# Substitutions in a minibinder against superoxide dismutase

The target is superoxide dismutase: MATLYREWQEWYHSLNSERGSGSVPIGGHKLPPLFYRYDALEPYIDEATMRLHHDIHHQSYVDGLNKAEKEMEKARKKNDYALIKHWEREVAFNGAGHYLHSIFWKVMCPKGGGQPTGELEREIKHSFGGFSAFKQHFSAAAEKVEGSGWAILVWARQPKRLEILQAEKHQNLSQWDVVPLLVLDVWEHAYYLKYQSKRKEYIQNWWNVVCWDEVAKRLDEAKNKT

The starting minibinder is: SKKIKKIILALIKVLAHESKDDPEVHKQAKKAIKMMKKSMKDDTDEELKEIKKMLKKLLKKFEDTDDSKGYFLKNLIKEILKLLDEALNQ

In silico complex, binder last:
């Protein structure tokens, strides 16, 4: 018993060492830093919103994800699944929330806006007919999200093209085997302090902070992994 | 700066809105809104110190929280406290 446990610990420690940086242990998720100051997206997204959205909302998804992962680990160790439905739902909600917000910060930047070039521009033209058509489609998808959710530009791996999707909350309506490239949060917490009920105005101003270089990088990574 | 006090007020208003189901937190958040407005009008820091004391007390309520609402309120109170410290230290 004791010798086998020691051998398991040594193997497990070795495995974690080989995973390298970027691996996240159970319950070890962390809030990624912002790459710009809280007021760097003004006047399009206000500083109070950035502080609330990043430091409070995203941190809370991290906390909830870590809790759910630890409780599921405890459930496995005790072979006790009485609450598993609850923790599976928490993992989905908080995990998707953490994932989408982690992208959201990276695909915005202080000197954003304009339009894509290169391979991203070509894929947008192929899938949507051009940037103007794409922008209209994406803006409509974002505006028409029912309640809390997202508009998401994805690389769909199997058909090898771009698609525009919605998500409800964070984890609903998404589809499998897609890579999010550009995500727009249209939960009220993303815009209400500055825009109140004016979601459409928020969406129109948000185009000025899109970081097309990051979206293009994400596309390149997604295509190289197909 | 005056900008940081405006941000503090905005976040306390969020605290009041999101704590409607918790009468104690909701009542204290509404009191803190009034105190923050007075601090901004009178350019005084006494209200900030009292709000800080009040929120530290409320934070203890969330030390053992294990749901999404509790994590949100806990993290919101922590951020407000951080900003209050910044405002008091200039």
């Amino acid at each position: 018993m004791a010798t086998l446990y020691r051998e398991w610990q040594e193997w497990y420690h070795s495995l974690n060492s080989e995973r390298g940086s970027g691996s996240v242990p159970i319950g070890g998720h962390k809030l990624p830093p912002l790459f710009y100051r809280y007021d760097a997206l003004e006047p399009y997204i206000d500083e109070a919103t950035m502080r609330l959205h990043h430091d409070i909302h995203h941190q809370s998804y991290v906390d909830g994800l870590n809790k759910a992962e630890k409780e599921m680990e405890k459930a496995r160790k005790k072979n006790d699944y009485a609450l598993i439905k609850h923790w599976e739902r928490e993992v989905a909600f908080n995990g998707a929330g953490h994932y989408l917000h982690s992208i959201f910060w990276k695909v915005m930047c202080p000197k954003g806006g304009g339009q894509p070039t290169g391979e991203l521009e070509r894929e947008i033209k192929h899938s949507f007919g051009g940037f103007s058509a794409f922008k209209q489609h994406f803006s409509a998808a974002a505006e028409k999200v029912e309640g809390s959710g997202w508009a998401i530009l994805v690389w769909a791996r199997q058909p090898k093209r771009l698609e525009i999707l919605q998500a409800e909350k964070h984890q609903n309506l998404s589809q499998w085997d897609v890579v999010p490239l550009l995500v727009l949060d249209v939960w009220e917490h993303a815009y209400y302090l500055k825009y109140q009920s004016k979601r459409k105005e928020y969406i129109q101003n948000w185009w000025n902070v899109v970081c097309w270089d990051e979206v293009a990088k994400r596309l390149d990574e997604a295509k190289n992994k197909t | 700066s005056k900008k940081i006090k405006k941000i503090i007020l905005a976040l306390i208003k969020v605290l009041a809105h999101e704590s409607k189901d918790d009468p104690e937190v909701h009542k204290q958040a509404k009191k803190a809104i009034k105190m923050m407005k007075k601090s901004m009008k009178d350019d005084t820091d006494e209200e900030l110190k009292e709000i800080k004391k009040m929120l530290k007390k409320l934070l203890k309520k969330f030390e053992d929280t294990d749901d999404s609402k509790g994590y949100f309120l806990k993290n919101l109170i922590k951020e407000i406290l951080k900003l209050l410290d910044e405002a008091l230290n200039q």

All structures and changes in binding described here are computed predictions, not measurements.

## 1. D43G

Binder residue D43 lies in a loop and makes no lasting contact with the target. With D43G, predicted binding is unchanged, and the starting design remains the parent sequence. The glycine makes no steady contact either, which probably explains the tolerance.

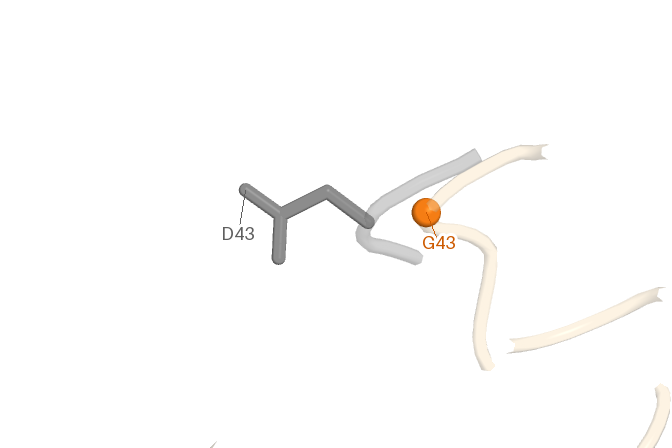
D43G, with no target residue near enough to draw; close-ups show old side chains in gray, new ones in orange and target residues in blue. Throughout, dashed lines are the polar contacts of just the one model drawn; the discussion ignores those that don't recur across predictions.

## 2. Y71H and L76I

On binder helix 4, Y71 lies against target S60, D63, G64 and K67, with a backbone hydrogen bond to S60, while L76 touches target I56. Together, Y71H and L76I leave predicted binding unchanged and are not kept. The smaller histidine ring loses only K67, and isoleucine still meets I56, so the packing is largely conserved.

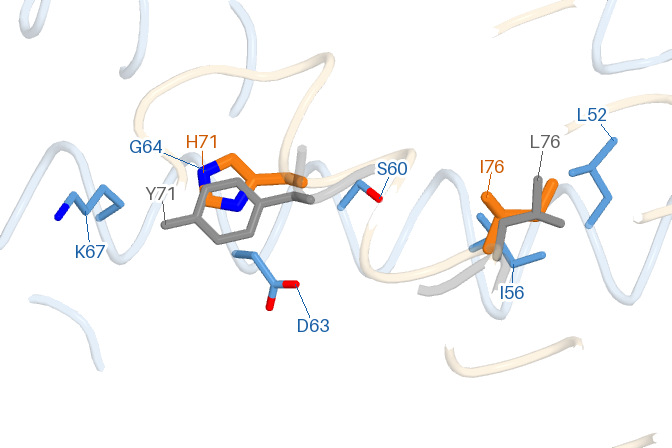
Y71H and L76I with target L52, I56, S60, D63, G64 and K67.

## 3. L83R

L83, further along binder helix 4, rests against target R51. L83R is predicted to destabilize the complex severely and is discarded. No reliable binding pose emerges. Arginine replaces a hydrophobic side chain with a positive charge beside another, so lost packing and repulsion may both contribute.

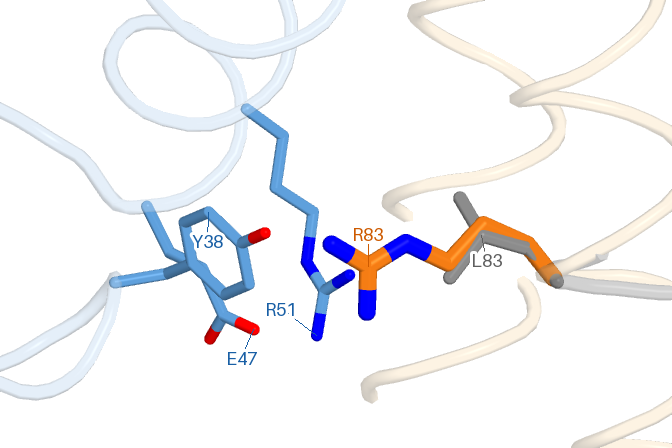
L83R, overlaid on the parent's pose, with target Y38, E47 and R51.

## 4. L76Y and L83P

This variant combines L76Y and L83P, at the binder leucines that contact target I56 and R51, respectively. Predicted binding is greatly reduced, and the parent sequence stands. The binder cannot be placed with confidence. Tyrosine may crowd the interface and proline may disrupt helix 4, but their effects cannot be separated here.

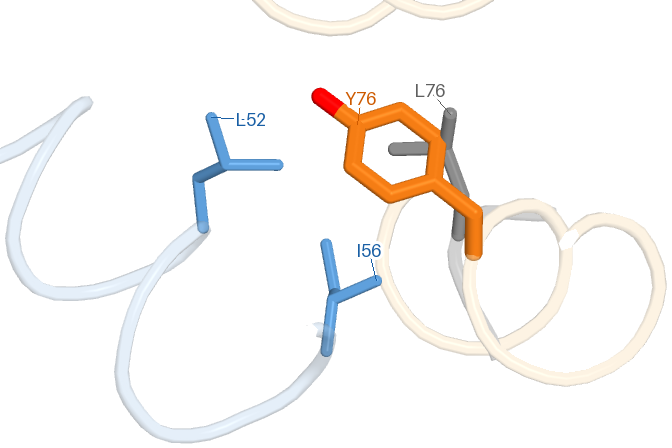
L76Y, overlaid on the parent's pose, with target L52 and I56.

## 5. S68Q

Binder S68, early in helix 4, forms a hydrogen bond with target E90. S68Q improves predicted binding, and the variant becomes the parent sequence. Glutamine gives up that bond and lies against target S60 and F93. Its longer side chain appears to cover surface that serine cannot reach.

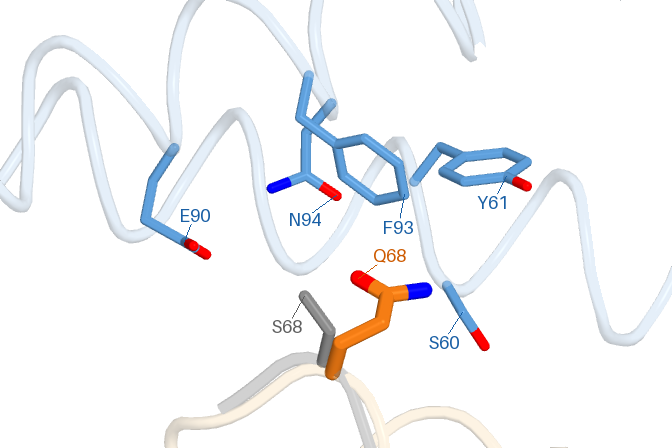
S68Q with target S60, Y61, E90, F93 and N94.

## 6. E79V

E79 of binder helix 4 forms a salt bridge with target R51 and touches D55 and I56, its charge close to the like charge of D55. E79V is predicted to stabilize the complex greatly and is carried forward. Valine keeps the packing on D55 and I56, and binder I7 gains contact with R51. Relieving the repulsion and placing a nonpolar group beside I56 probably outweigh the lost salt bridge.

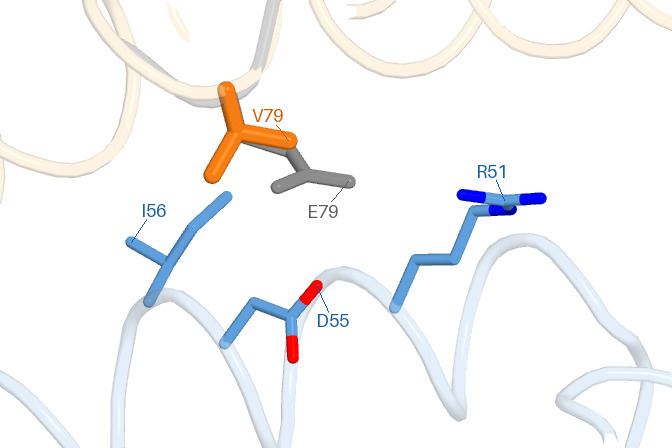
E79V with target R51, D55 and I56.

## 7. Y71F

Y71F removes the hydroxyl from the binder ring that covers target S60, D63 and G64. Predicted binding is unchanged, so tyrosine stays. Phenylalanine keeps this packing and adds K67, although the backbone hydrogen bond to S60 disappears. The hydroxyl seems dispensable.

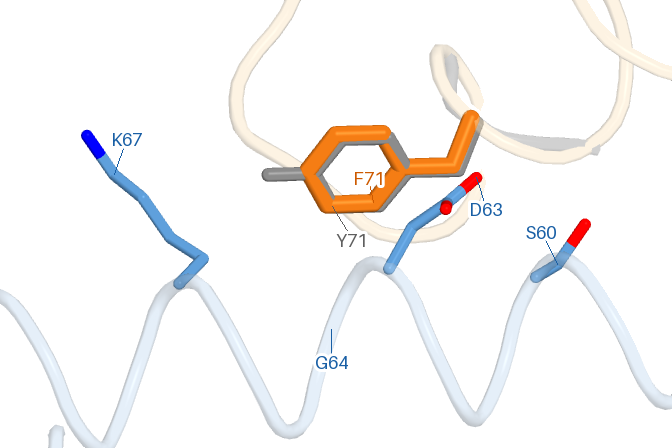
Y71F with target S60, D63, G64 and K67.

## 8. N75R

In the middle of binder helix 4, N75 touches target I56 and Q59 and hydrogen-bonds to S60 and D63. N75R sharply reduces predicted binding and is rejected. Arginine retains the packing but trades the hydrogen bonds for a salt bridge with D63. Binder V14 gains target L193, while binder I7, Q68 and Y71 lose target R51, F93 and S60, respectively. The charge pair apparently cannot replace asparagine's close polar fit.

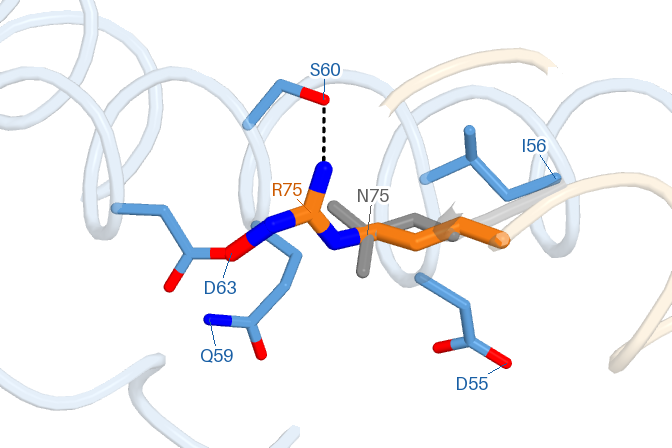
N75R with target D55, I56, Q59, S60 and D63.

## 9. I33V and F62Y

I33V and F62Y alter binder helices 2 and 3, at positions without steady target contact. Predicted binding is unchanged, and neither is retained. The new residues also stay off the interface, and such conservative substitutions probably preserve the fold.

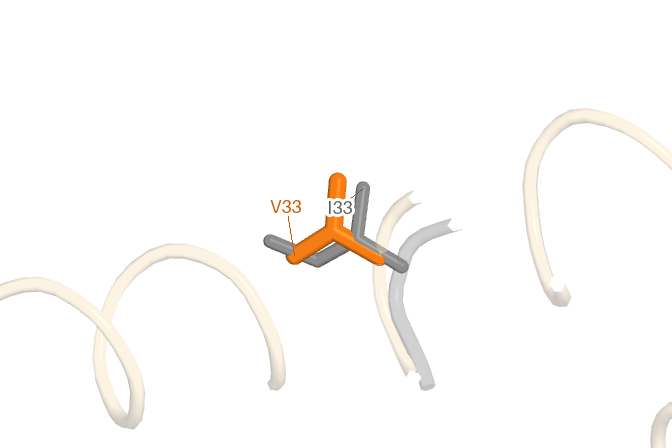
I33V, with no target residue near enough to draw.

## 10. F72S

F72 of binder helix 4 sits against target L52, I56 and H57 and makes a backbone hydrogen bond to S60. F72S is predicted to destabilize the complex and is set aside. Serine preserves the hydrogen bond but none of the packing, suggesting that the ring contributes by covering this largely hydrophobic patch.

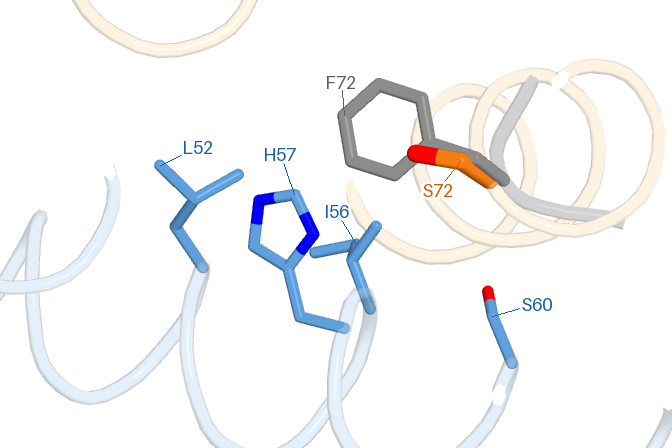
F72S with target L52, I56, H57 and S60.

## 11. D21G and L76A

D21G changes a binder loop residue with no steady target contact, and L76A shortens the leucine touching target I56. Predicted binding is improved, and both enter the parent sequence. G21 stays clear of the target, A76 still reaches I56, and binder I7 loses target R51. These contacts do not explain the gain. Alanine may allow a closer fit, or glycine may ease the loop, but neither substitution is tested alone.

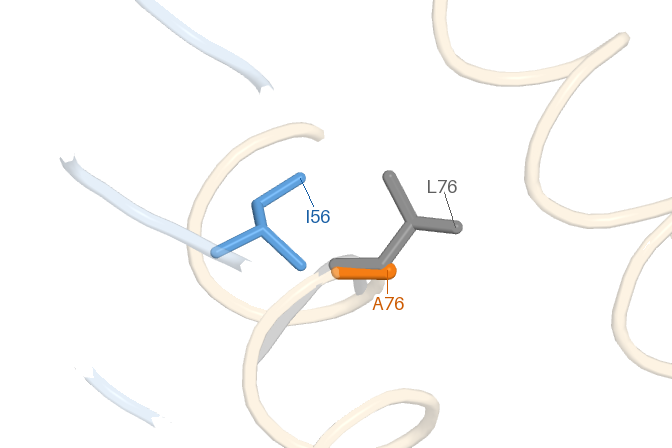
L76A with target I56.

## 12. Q68F

Binder Q68 contacts target S60 and F93. Q68F leaves predicted binding unchanged, and glutamine is retained. The ring keeps those contacts and adds target Y61, while binder Y71 regains target K67. Once a side chain reaches S60 and F93, extra aromatic surface seems to add little.

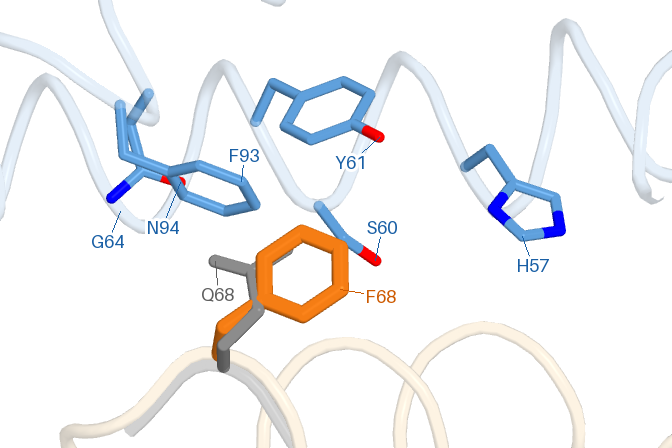
Q68F with target H57, S60, Y61, G64, F93 and N94.

## 13. D66T

D66, in the binder loop before helix 4, only grazes target K67. With D66T, predicted binding is unchanged, as is the parent sequence. Threonine settles against K67, but this contact is probably too peripheral to matter.

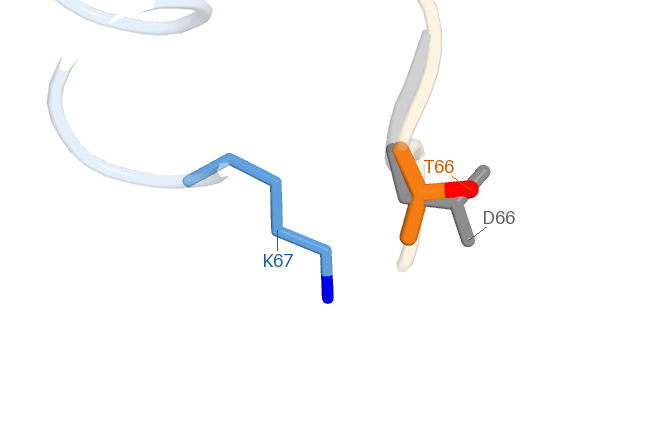
D66T with target K67.

## 14. K3F and L11F

On binder helix 1, K3 forms salt bridges with target D39 and E47, and L11 touches target L52. Combining K3F and L11F greatly reduces predicted binding, and both are dropped. F3 touches E47 without any charge pairing, and F11 spreads over A48, R51 and L52. Binder I7 loses target A48, and binder V14 loses L52. The missing salt bridges, displacement of the helix by a bulky ring, or both could be responsible.

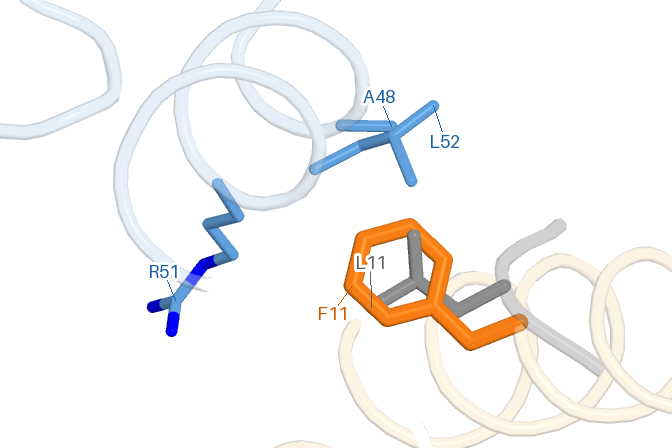
L11F with target A48, R51 and L52.

## 15. A10D and A76F

Binder A10, on helix 1, brushes target A48, while binder A76 touches target I56. A10D with A76F is predicted to destabilize the complex and is not adopted. D10 makes only glancing contact with A48 and L193, and F76 reaches both L52 and I56. Binder V14 and Y71 gain target L193 and K67, respectively, but Y71 loses S60, and binder F72 loses L52 and its backbone bond to S60. The new ring may displace F72, though the aspartate could also carry a cost.

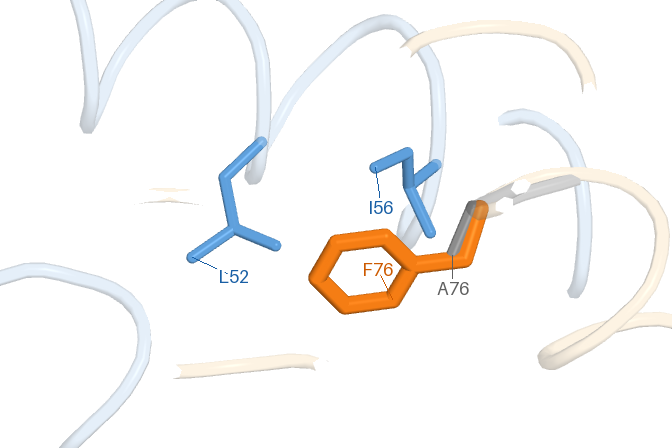
A76F with target L52 and I56.

## 16. N75T

N75T replaces the binder asparagine that hydrogen-bonds to target S60 and D63 and touches I56 and Q59. Predicted binding is greatly reduced, so asparagine stays. Threonine keeps the packing but neither hydrogen bond, and binder F72 loses its backbone bond to S60. A new bond from binder Q68 to S60 and contact between binder Y71 and target K67 do not compensate. As with arginine, the likely cost is losing the amide's bonds.

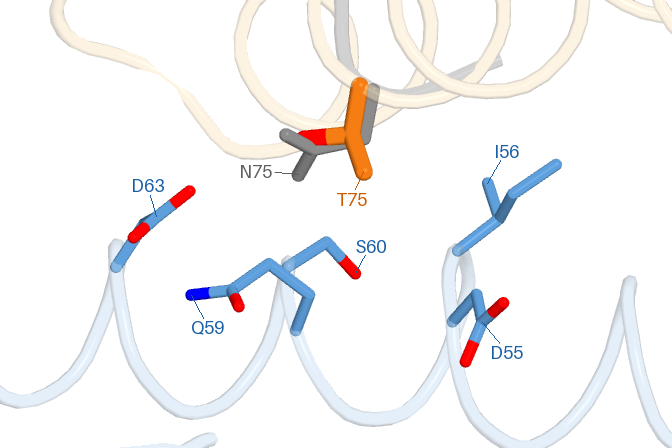
N75T with target D55, I56, Q59, S60 and D63.

## 17. A76Y

A76Y exchanges the binder methyl group facing target I56 for an aromatic side chain. The variant is predicted to destabilize the complex strongly and is discarded. Tyrosine contacts L52 and I56, while binder V14 and F72 both lose L52, and F72 loses its backbone bond to S60. Binder V14 gains target L193 and binder Y71 gains target K67, as in the A76F variant. This single substitution supports the inference that a ring here pushes its neighbors out of place.

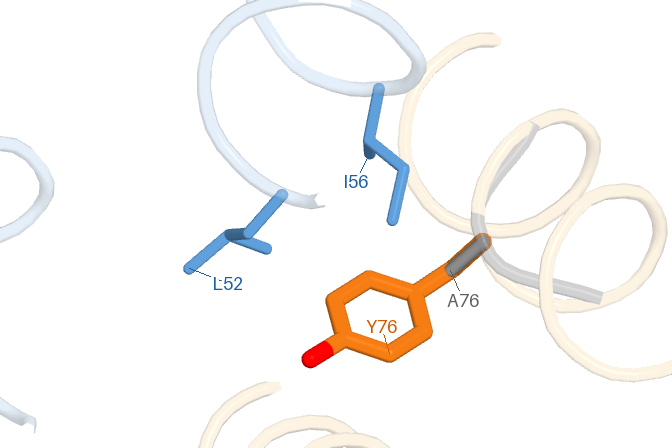
A76Y with target L52 and I56.

## 18. L11V and L83E

L11V and L83E replace the binder leucines resting on target L52 and R51, respectively. Predicted binding is markedly reduced, and the parent sequence is kept. V11 leaves L52 and only skims target I56, while binder F72 loses L52 and its backbone bond to S60. Binder E83 and E86 both form salt bridges with R51. These apparently cannot offset the lost hydrophobic packing, although neither substitution can be blamed alone.

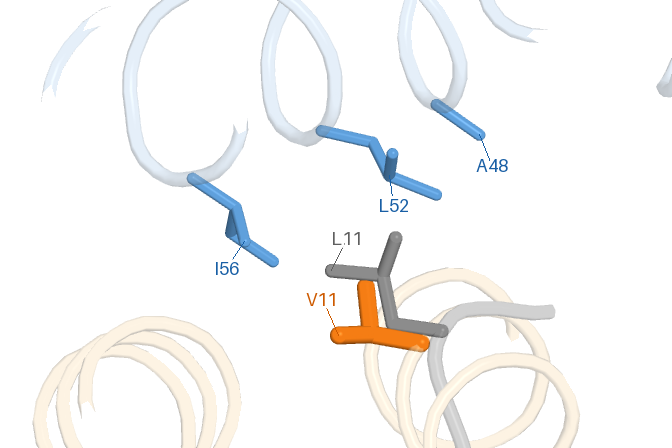
L11V with target A48, L52 and I56.

## The final design and what the target favors

The best design carries D21G, S68Q, L76A and E79V. Its interface is modelled with confidence, and its predicted binding is greatly improved over the start.

Its sequence is: SKKIKKIILALIKVLAHESKGDPEVHKQAKKAIKMMKKSMKDDTDEELKEIKKMLKKLLKKFEDTDDQKGYFLKNAIKVILKLLDEALNQ

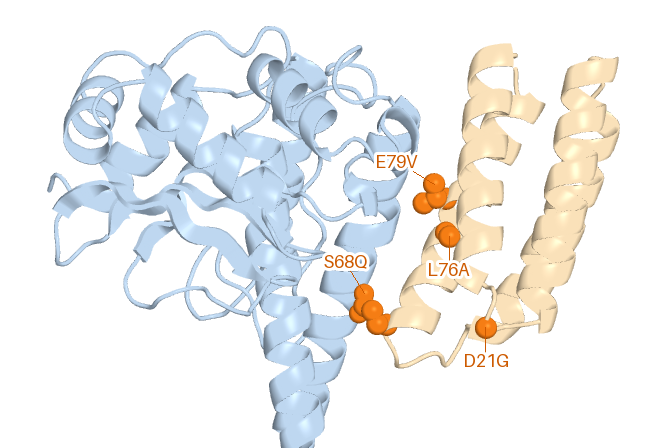
The final complex, with the target in pale blue, the binder in pale orange and the side chains that differ from the start as orange spheres.

The predictions favor hydrophobic cover of target L52 and I56 by binder helices 1 and 4, with an aromatic ring at binder position 72, a compact nonpolar residue at 79 and a modest side chain such as alanine at 76. Beside this patch, they favor asparagine at binder position 75 to hydrogen-bond with target S60 and D63. Binder position 68 benefits from reaching target F93, whereas 71 tolerates each ring tried.

Binder K3, paired with target D39 and E47, and the leucines at 11 and 83, on target L52 and R51, are best retained, though the evidence for 3 and 11 comes only from paired substitutions. The predictions argue against a ring at 76, a negative charge at 79 beside target D55, arginine at 83, and trading close packing or hydrogen bonds for new salt bridges.